# Mutating a minibinder against a MafI family immunity protein

The target is a MafI family immunity protein, or one domain of it: MMVLKIDESKLLTDMYSDEYFPNHLVDKLKSILLTACKEIESQKPKKLEELYTITCQATELINDLQGEFEESDSEIETVARDDIVSSFEYIATMYGFTNADLEELVATRDW

The starting design is a helical minibinder of 64 residues: SDEEAIEAVRKRIRKIKRLARNKEEVLEDLERHKKHIERKYGGKSVYKRLMEIIEEELEKVASQ

Predicted starting complex, target first:
């Protein structure tokens, strides 16, 4: 998946480097983030509320991965939460939203 | 290898301690990882060493 402003290697780096998280599931998470980037490029949000709609939709897809993590003896917890939020912050910043509220970016999370 | 498993547990403990917002989160995350060790390594020779590492850290945090 190609996005114009994001260096994919900066996404989810703590999860990739932690054997607690299966790499194939972290790959699914990254794909969700990259799809959100593509939506930002397509929709060109002008206001934070428009950005939060996109990132919260991505967050809901991440919620759906929790069962797969649990089946693999893993979980979206403190380390994963921090890494996901940092990745959304990086995305928001690269698309010009340096004042995004981190809690709003992932407001629909249940992790 | 056993050395890789030991280093993975130590690295995870360091991340939990750095990133958790409070003592309760540290304790919860360490207990969760203890169960992960039991499931993944419960029949392995390294199991006892991994449990010693995480239980020592649990005790240290609980006493703070």
């Amino acid at each position: 998946m190609m996005v114009l402003k994001i260096d994919e290697s900066k996404l989810l780096t703590d999860m990739y480097s932690d054997e607690y998280f299966p790499n194939h599931l972290v790959d699914k998470l990254k794909s969700i983030l990259l799809t959100a980037c593509k939506e930002i490029e397509s929709q060109k949000p002008k206001k934070l509320e428009e950005l939060y709609t996109i990132t919260c939709q991505a967050t809901e897809l991440i919620n759906d991965l929790q069962g797969e993590f649990e089946e693999s003896d893993s979980e979206i917890e403190t380390v994963a939460r921090d890494d996901i939020v940092s990745s959304f912050e990086y995305i928001a910043t690269m698309y010009g939203f340096t004042n995004a509220d981190l809690e709003e970016l992932v407001a629909t999370r249940d992790w | 290898s056993d050395e890789e498993a030991i280093e993975a547990v130590r690295k995870r403990i360091r991340k939990i301690k750095r990133l958790a917002r409070n003592k309760e989160e540290v304790l919860e995350d360490l207990e969760r990882h203890k169960k992960h060790i039991e499931r993944k390594y419960g029949g392995k020779s390294v199991y006892k060493r991994l449990m010693e590492i995480i239980e020592e850290e649990l005790e240290k945090v609980a006493s703070q």

The site is strongly acidic. Target helices contribute D14, S17, T78, V79, R81 and D82, while loops supply D18, E19, Y20, F21, D73, E75, E77, R109 and W111. The binder faces them with its first two helices.

Every structure and binding outcome here is a computer prediction, with nothing measured. Each step mutates the best design so far, called the reference, and mutated positions always belong to the binder.

## Step 1: L19H

L19, on helix 1, rests against the target's V79 and D82. Introduce L19H and what you get is a decline in predicted binding. The model cannot place the variant reliably. Histidine is more polar than leucine and probably makes a poorer neighbor for greasy V79.

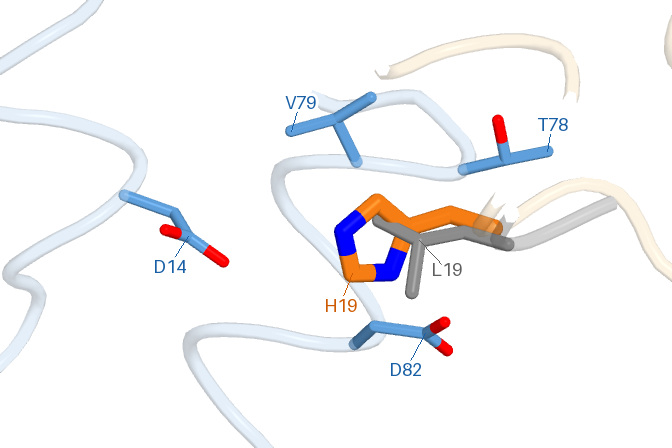
L19H near the target's D14, T78, V79 and D82, with the old side chain gray, the new one orange and target residues blue. These views use one predicted model apiece and draw its polar contacts as dashes; the text goes by what most predictions agree on, which may be fewer bonds.

## Step 2: A8I/K40R

A8 on helix 1 touches the target's E19, and K40 on helix 2 forms a salt bridge with it. Checked in silico, A8I/K40R looks like a downgrade, with no dependable pose. Arginine keeps the charge, so crowding around E19 is plausible, but either mutation could be responsible.

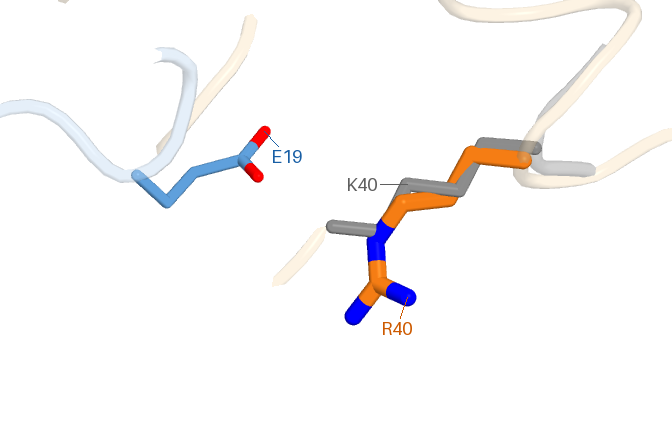
K40R beside the target's E19, overlaid on the reference pose.

## Step 3: R12V/H36N

R12 on helix 1 makes salt bridges to the target's D18 and E77 and leans on Y20. H36 on helix 2 also touches Y20 and hydrogen-bonds to D73. With R12V/H36N on the binder, predicted affinity falls relative to the reference, and the pose is uncertain. Both replacements are smaller, which may leave Y20 poorly covered.

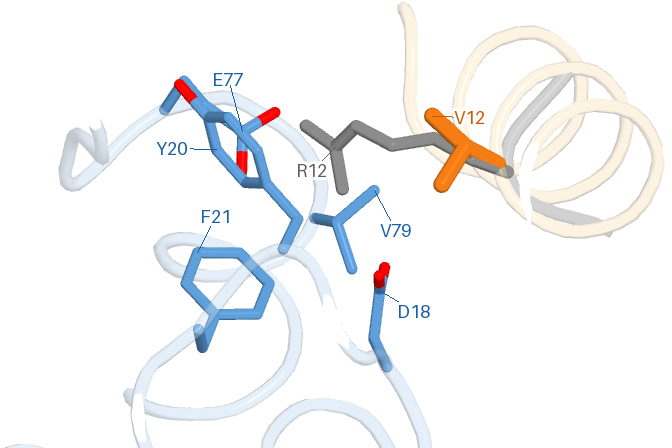
R12V overlaid on the reference pose, among the target's D18, Y20, F21, E77 and V79.

## Step 4: R12Y/L19N

Here R12, the partner of the target's D18, Y20 and E77, changes along with L19, which covers V79 and D82. The computed change in binding for R12Y/L19N is a decrease, and no trustworthy complex emerges. Tyrosine may fit badly, or asparagine may be too polar beside V79. The starting design remains the reference.

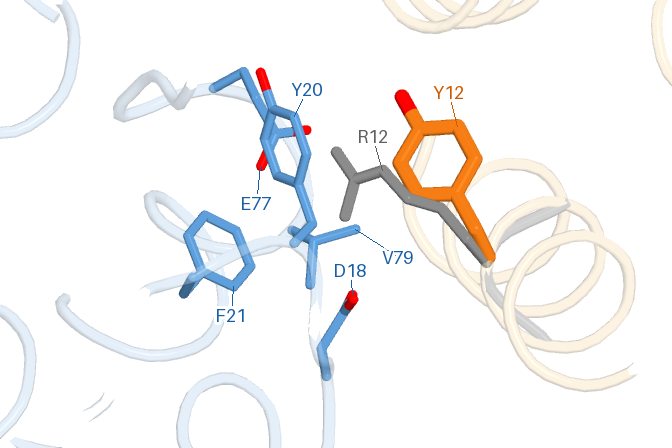
R12Y overlaid on the reference pose, with the target's D18, Y20, F21, E77 and V79.

## Step 5: H36F/K48P

H36 sits against the target's Y20 and hydrogen-bonds to D73, including its backbone. K48, on helix 3, has no lasting target contact. Predicted affinity for the H36F/K48P variant goes up sharply, and it becomes the reference.

F36 gives up the hydrogen bonds and lies against the target's E19 and Y20. The binder's R32 now touches Y20 and its Y41 touches E19, while A8 loses E19. A nonpolar ring plausibly suits the tyrosine and the carbon stem of the glutamate. P48 stays off the target, but it could affect the fold, so the credit cannot be divided.

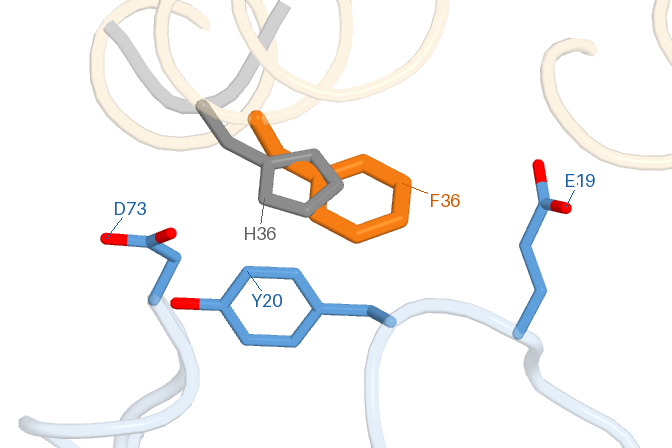
H36F with the target's E19, Y20 and D73.

## Step 6: F36Y

F36Y adds a hydroxyl to the ring that lies against the target's E19 and Y20. If it goes ahead, the reference is expected to be the better binder by far. The variant has no reliable pose. The hydroxyl may lack room, or be buried without a hydrogen-bonding partner.

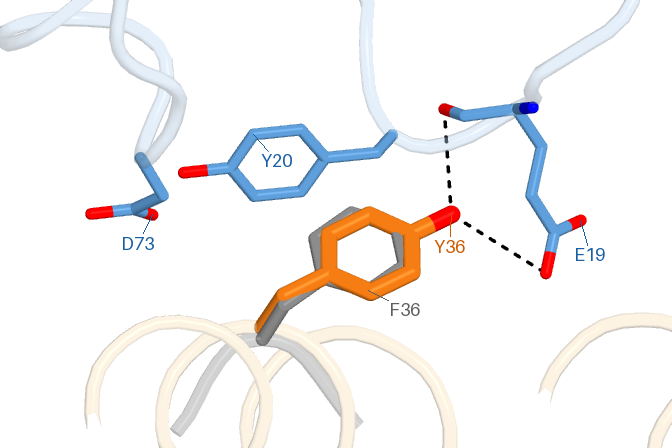
F36Y near the target's E19, Y20 and D73.

## Step 7: I16V/E25A

I16 on helix 1 only grazes the target's V79, and E25 on helix 2 forms a salt bridge with R81. Introduce I16V/E25A and what you get is a steep decline in predicted binding.

V16 still grazes V79, but A25 loses contact with the target. The binder's R32 also leaves Y20, and Y41 leaves E19. Trimming these side chains may shift how the helices sit, though neither mutation is tested alone.

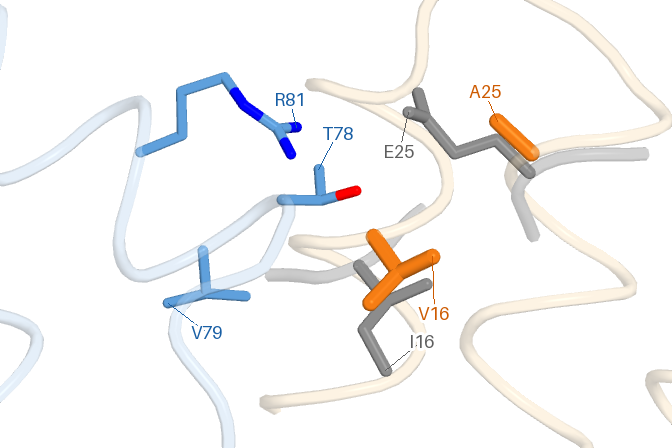
E25A and I16V with the target's T78, V79 and R81.

## Step 8: L19H/F36G

In the reference, L19 touches the target's D82, and F36 covers E19 and Y20. Checked in silico, L19H/F36G looks like a major downgrade, with no credible placement. L19H has already lowered predicted binding alone. Glycine removes the ring at 36 and tends to destabilize helices, so both probably contribute.

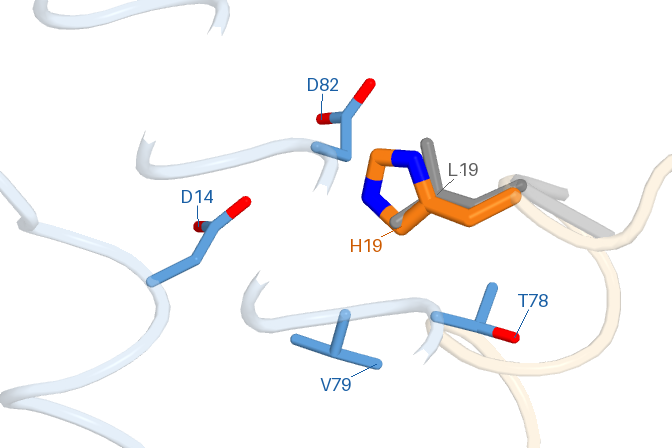
L19H overlaid on the reference pose, near the target's D14, T78, V79 and D82.

## Step 9: R39Q

R39, on helix 2, lies against the target's D73 and forms a salt bridge with it. With R39Q on the binder, predicted affinity rises relative to the reference, so the mutation is carried forward.

Q39 merely brushes D73, and the contacts do not explain the gain. An exposed salt bridge can be worth little once the cost of shedding water and immobilizing a long side chain is paid.

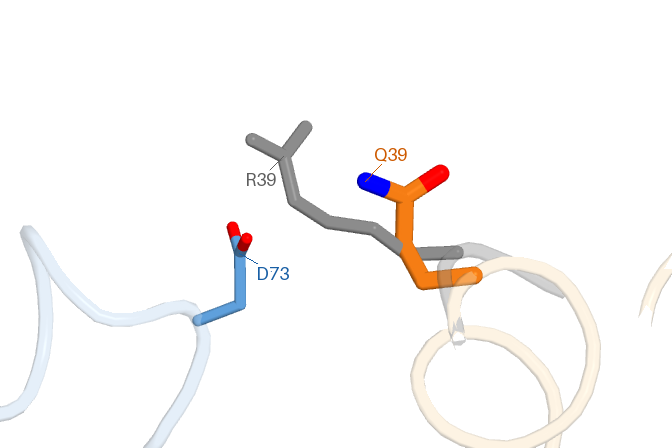
R39Q beside the target's D73.

## Step 10: K11R

K11, on helix 1, now makes only glancing contact with the target's S17. The computed change in binding for K11R is essentially none, and lysine stays. R11 keeps the charge and skims S17 in the same way, suggesting a peripheral position.

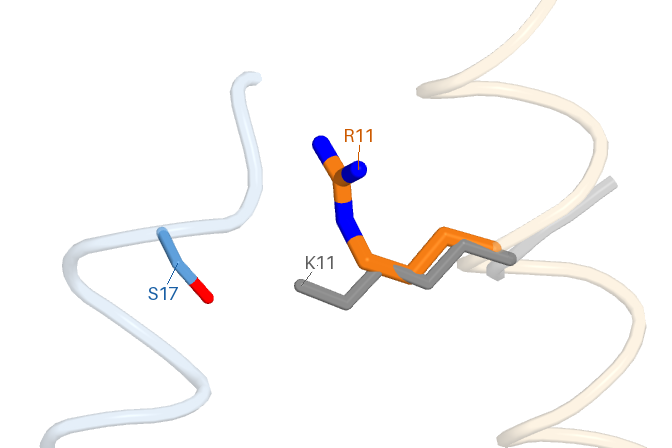
K11R beside the target's S17.

## Step 11: F36L/K40D

F36 covers the target's E19 and Y20, while K40 lies along E19 and forms a salt bridge with it. Predicted affinity for the F36L/K40D variant goes down sharply, and its pose is unresolved. Leucine lacks the flat aromatic face, and aspartate brings negative charge toward E19. Either could account for the drop.

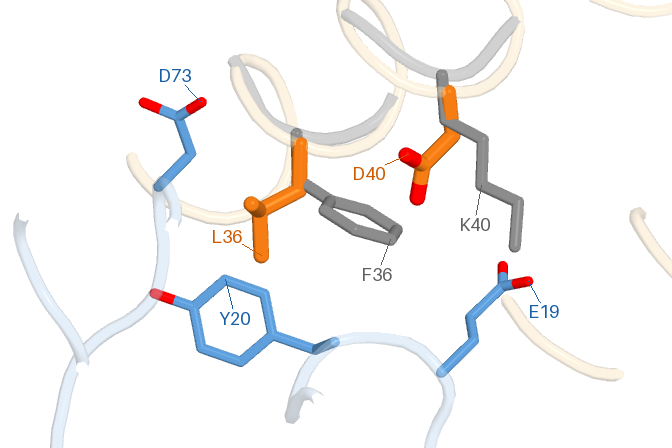
F36L and K40D overlaid on the reference pose, with the target's E19, Y20 and D73.

## Step 12: K11S/D29Y

K11 skims the target's S17. D29, on helix 2, hydrogen-bonds to T78 while sitting near the like-charged E77. If K11S/D29Y goes ahead, the reference is expected to remain much the better binder. The model finds no convincing pose. Since position 11 contacts so little, suspicion falls on the bulky tyrosine, which could disrupt the bond to T78.

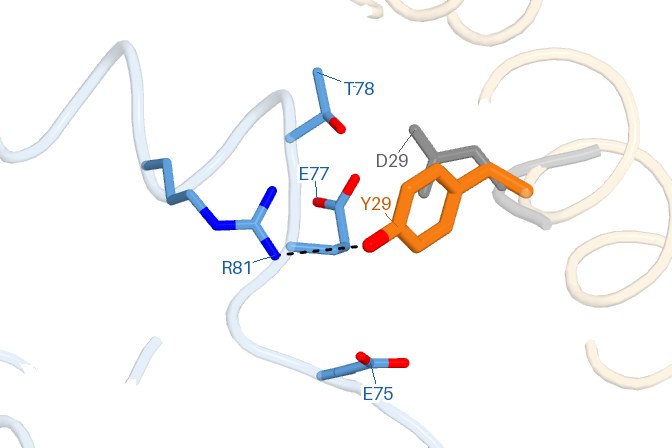
D29Y among the target's E75, E77, T78 and R81.

## Step 13: I13V/H33Y

I13 on helix 1 has no persistent target contact, and H33 on helix 2 rests on the target's Y20. Introduce I13V/H33Y and what you get is an improvement in predicted binding. Both mutations join the reference.

Y33 keeps the contact with Y20, and V13 stays off the target. The binder's R21 gains contact with R81, while K15 stops packing against D14, and R32 against Y20 and E77. The larger ring may cover Y20 better, though V13 could help by adjusting the helices.

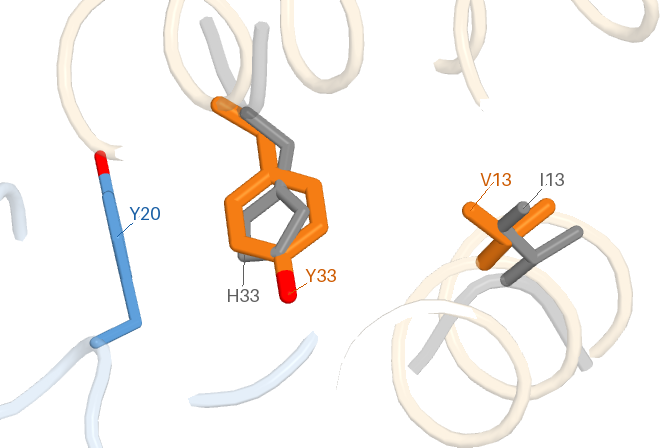
H33Y and I13V with the target's Y20.

## Step 14: L19F/E25F

L19 touches the target's D82, while E25 hydrogen-bonds to T78 and forms a salt bridge with R81. Checked in silico, L19F/E25F looks like a severe downgrade.

F19 still touches D82, but F25 only brushes T78 and R81. The binder's R21 leaves R81, and K15 settles back against D14. Large nonpolar rings may be a poor match for this charged patch.

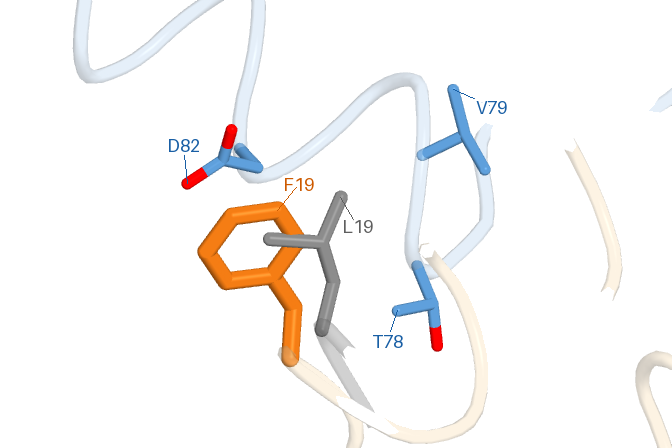
L19F near the target's T78, V79 and D82.

## Step 15: K11A/E25R

K11 lightly touches the target's S17, and E25 pairs with T78 and R81. With K11A/E25R on the binder, predicted affinity roughly matches the reference, which is retained.

A11 has no lasting contact, and R25 sits near the like-charged R81. However, the binder's R21 moves from R81 to a salt bridge with the target's E103, which may compensate. The binder's D29 also comes near the like-charged E75. Evidently the E25 salt bridge is dispensable here, so its loss may not explain the drops in steps 7 and 14.

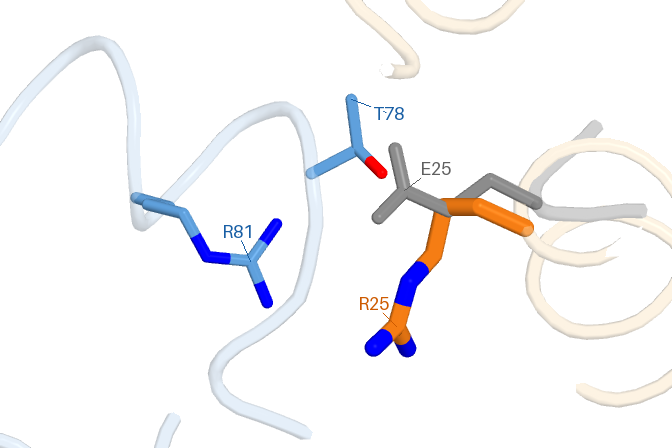
E25R with the target's T78 and R81.

## Step 16: L19H/D29N

L19 rests on the target's D82, and D29 hydrogen-bonds to T78 close to E77. The computed change in binding for L19H/D29N is a large decrease, without a reliable pose. Asparagine should relieve repulsion from E77, but L19H is unfavorable even alone, so this says little about N29.

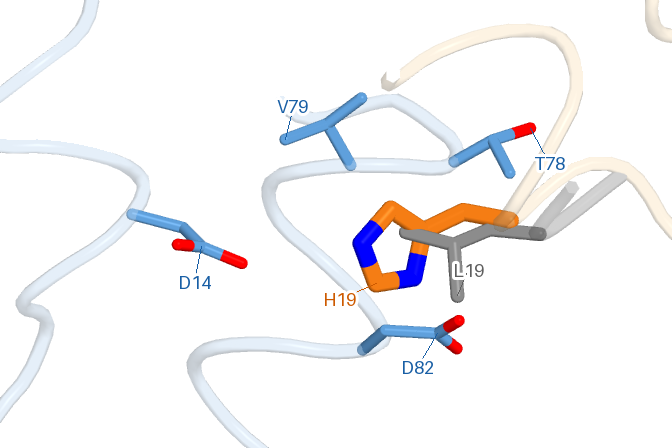
L19H beside the target's D14, T78, V79 and D82.

## Step 17: R12H/D29E

R12 makes salt bridges to the target's D18 and E77 and touches Y20, while D29 hydrogen-bonds to T78. Predicted affinity for the R12H/D29E variant goes up, making it the new reference.

H12 hydrogen-bonds to D18 and nestles against Y20, F21 and V79. E29 remains near the negative charge of E77, but now lies against E77 and T78 and adds a hydrogen bond to the T78 backbone. A compact polar ring may fit where valine and tyrosine do not, and glutamate's extra reach may also help. Their shares are unknown.

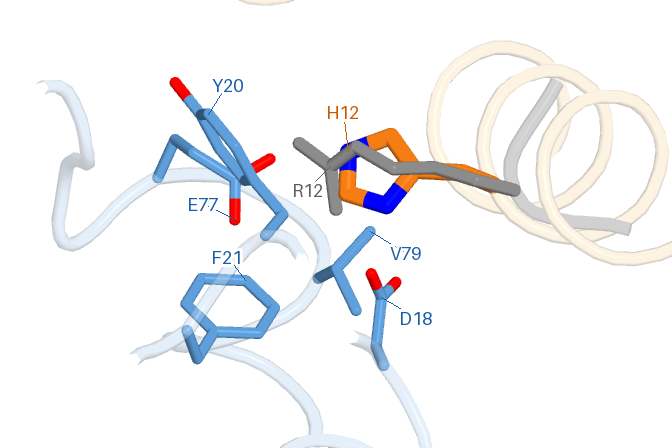
R12H among the target's D18, Y20, F21, E77 and V79.

## The final design

The best design overall carries R12H/I13V/D29E/H33Y/H36F/R39Q/K48P. It has a confidently modelled interface and is predicted to bind far better than the start.

Its sequence is: SDEEAIEAVRKHVRKIKRLARNKEEVLEELERYKKFIEQKYGGKSVYPRLMEIIEEELEKVASQ

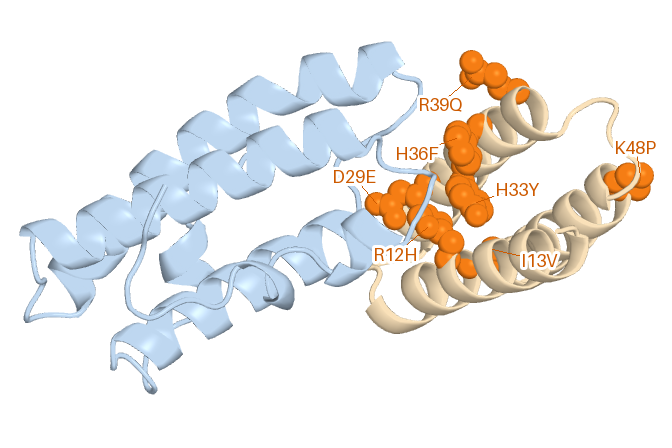
The final complex, with the target pale blue, the binder pale orange and side chains that differ from the start as orange spheres.

## What this target wants

Despite the site's acidity, the predictions favor close packing around the target's Y20, supplied by the binder's H12, Y33 and F36. Each arrived with a second mutation, but the evidence is firmest for phenylalanine at 36, where an added hydroxyl alone is very costly.

Around that center, the favored design has polar partners: K15 for the target's D14, R32 for E75, K40 and Y41 for E19, and E29 for T78. Neutral glutamine is preferred to arginine at 39, and hydrogen-bonds to D73 in the final model. Position 11 appears tolerant, and 25 accepts glutamate or, alongside K11A, arginine.

The predictions favor keeping leucine at 19, since every variant replacing it fares worse. They argue directly against H19 and Y36. More tentatively, because these come from paired mutations, they discourage glycine, leucine or asparagine at 36, valine or tyrosine at 12, alanine or phenylalanine at 25, tyrosine at 29 and negative charge at 40.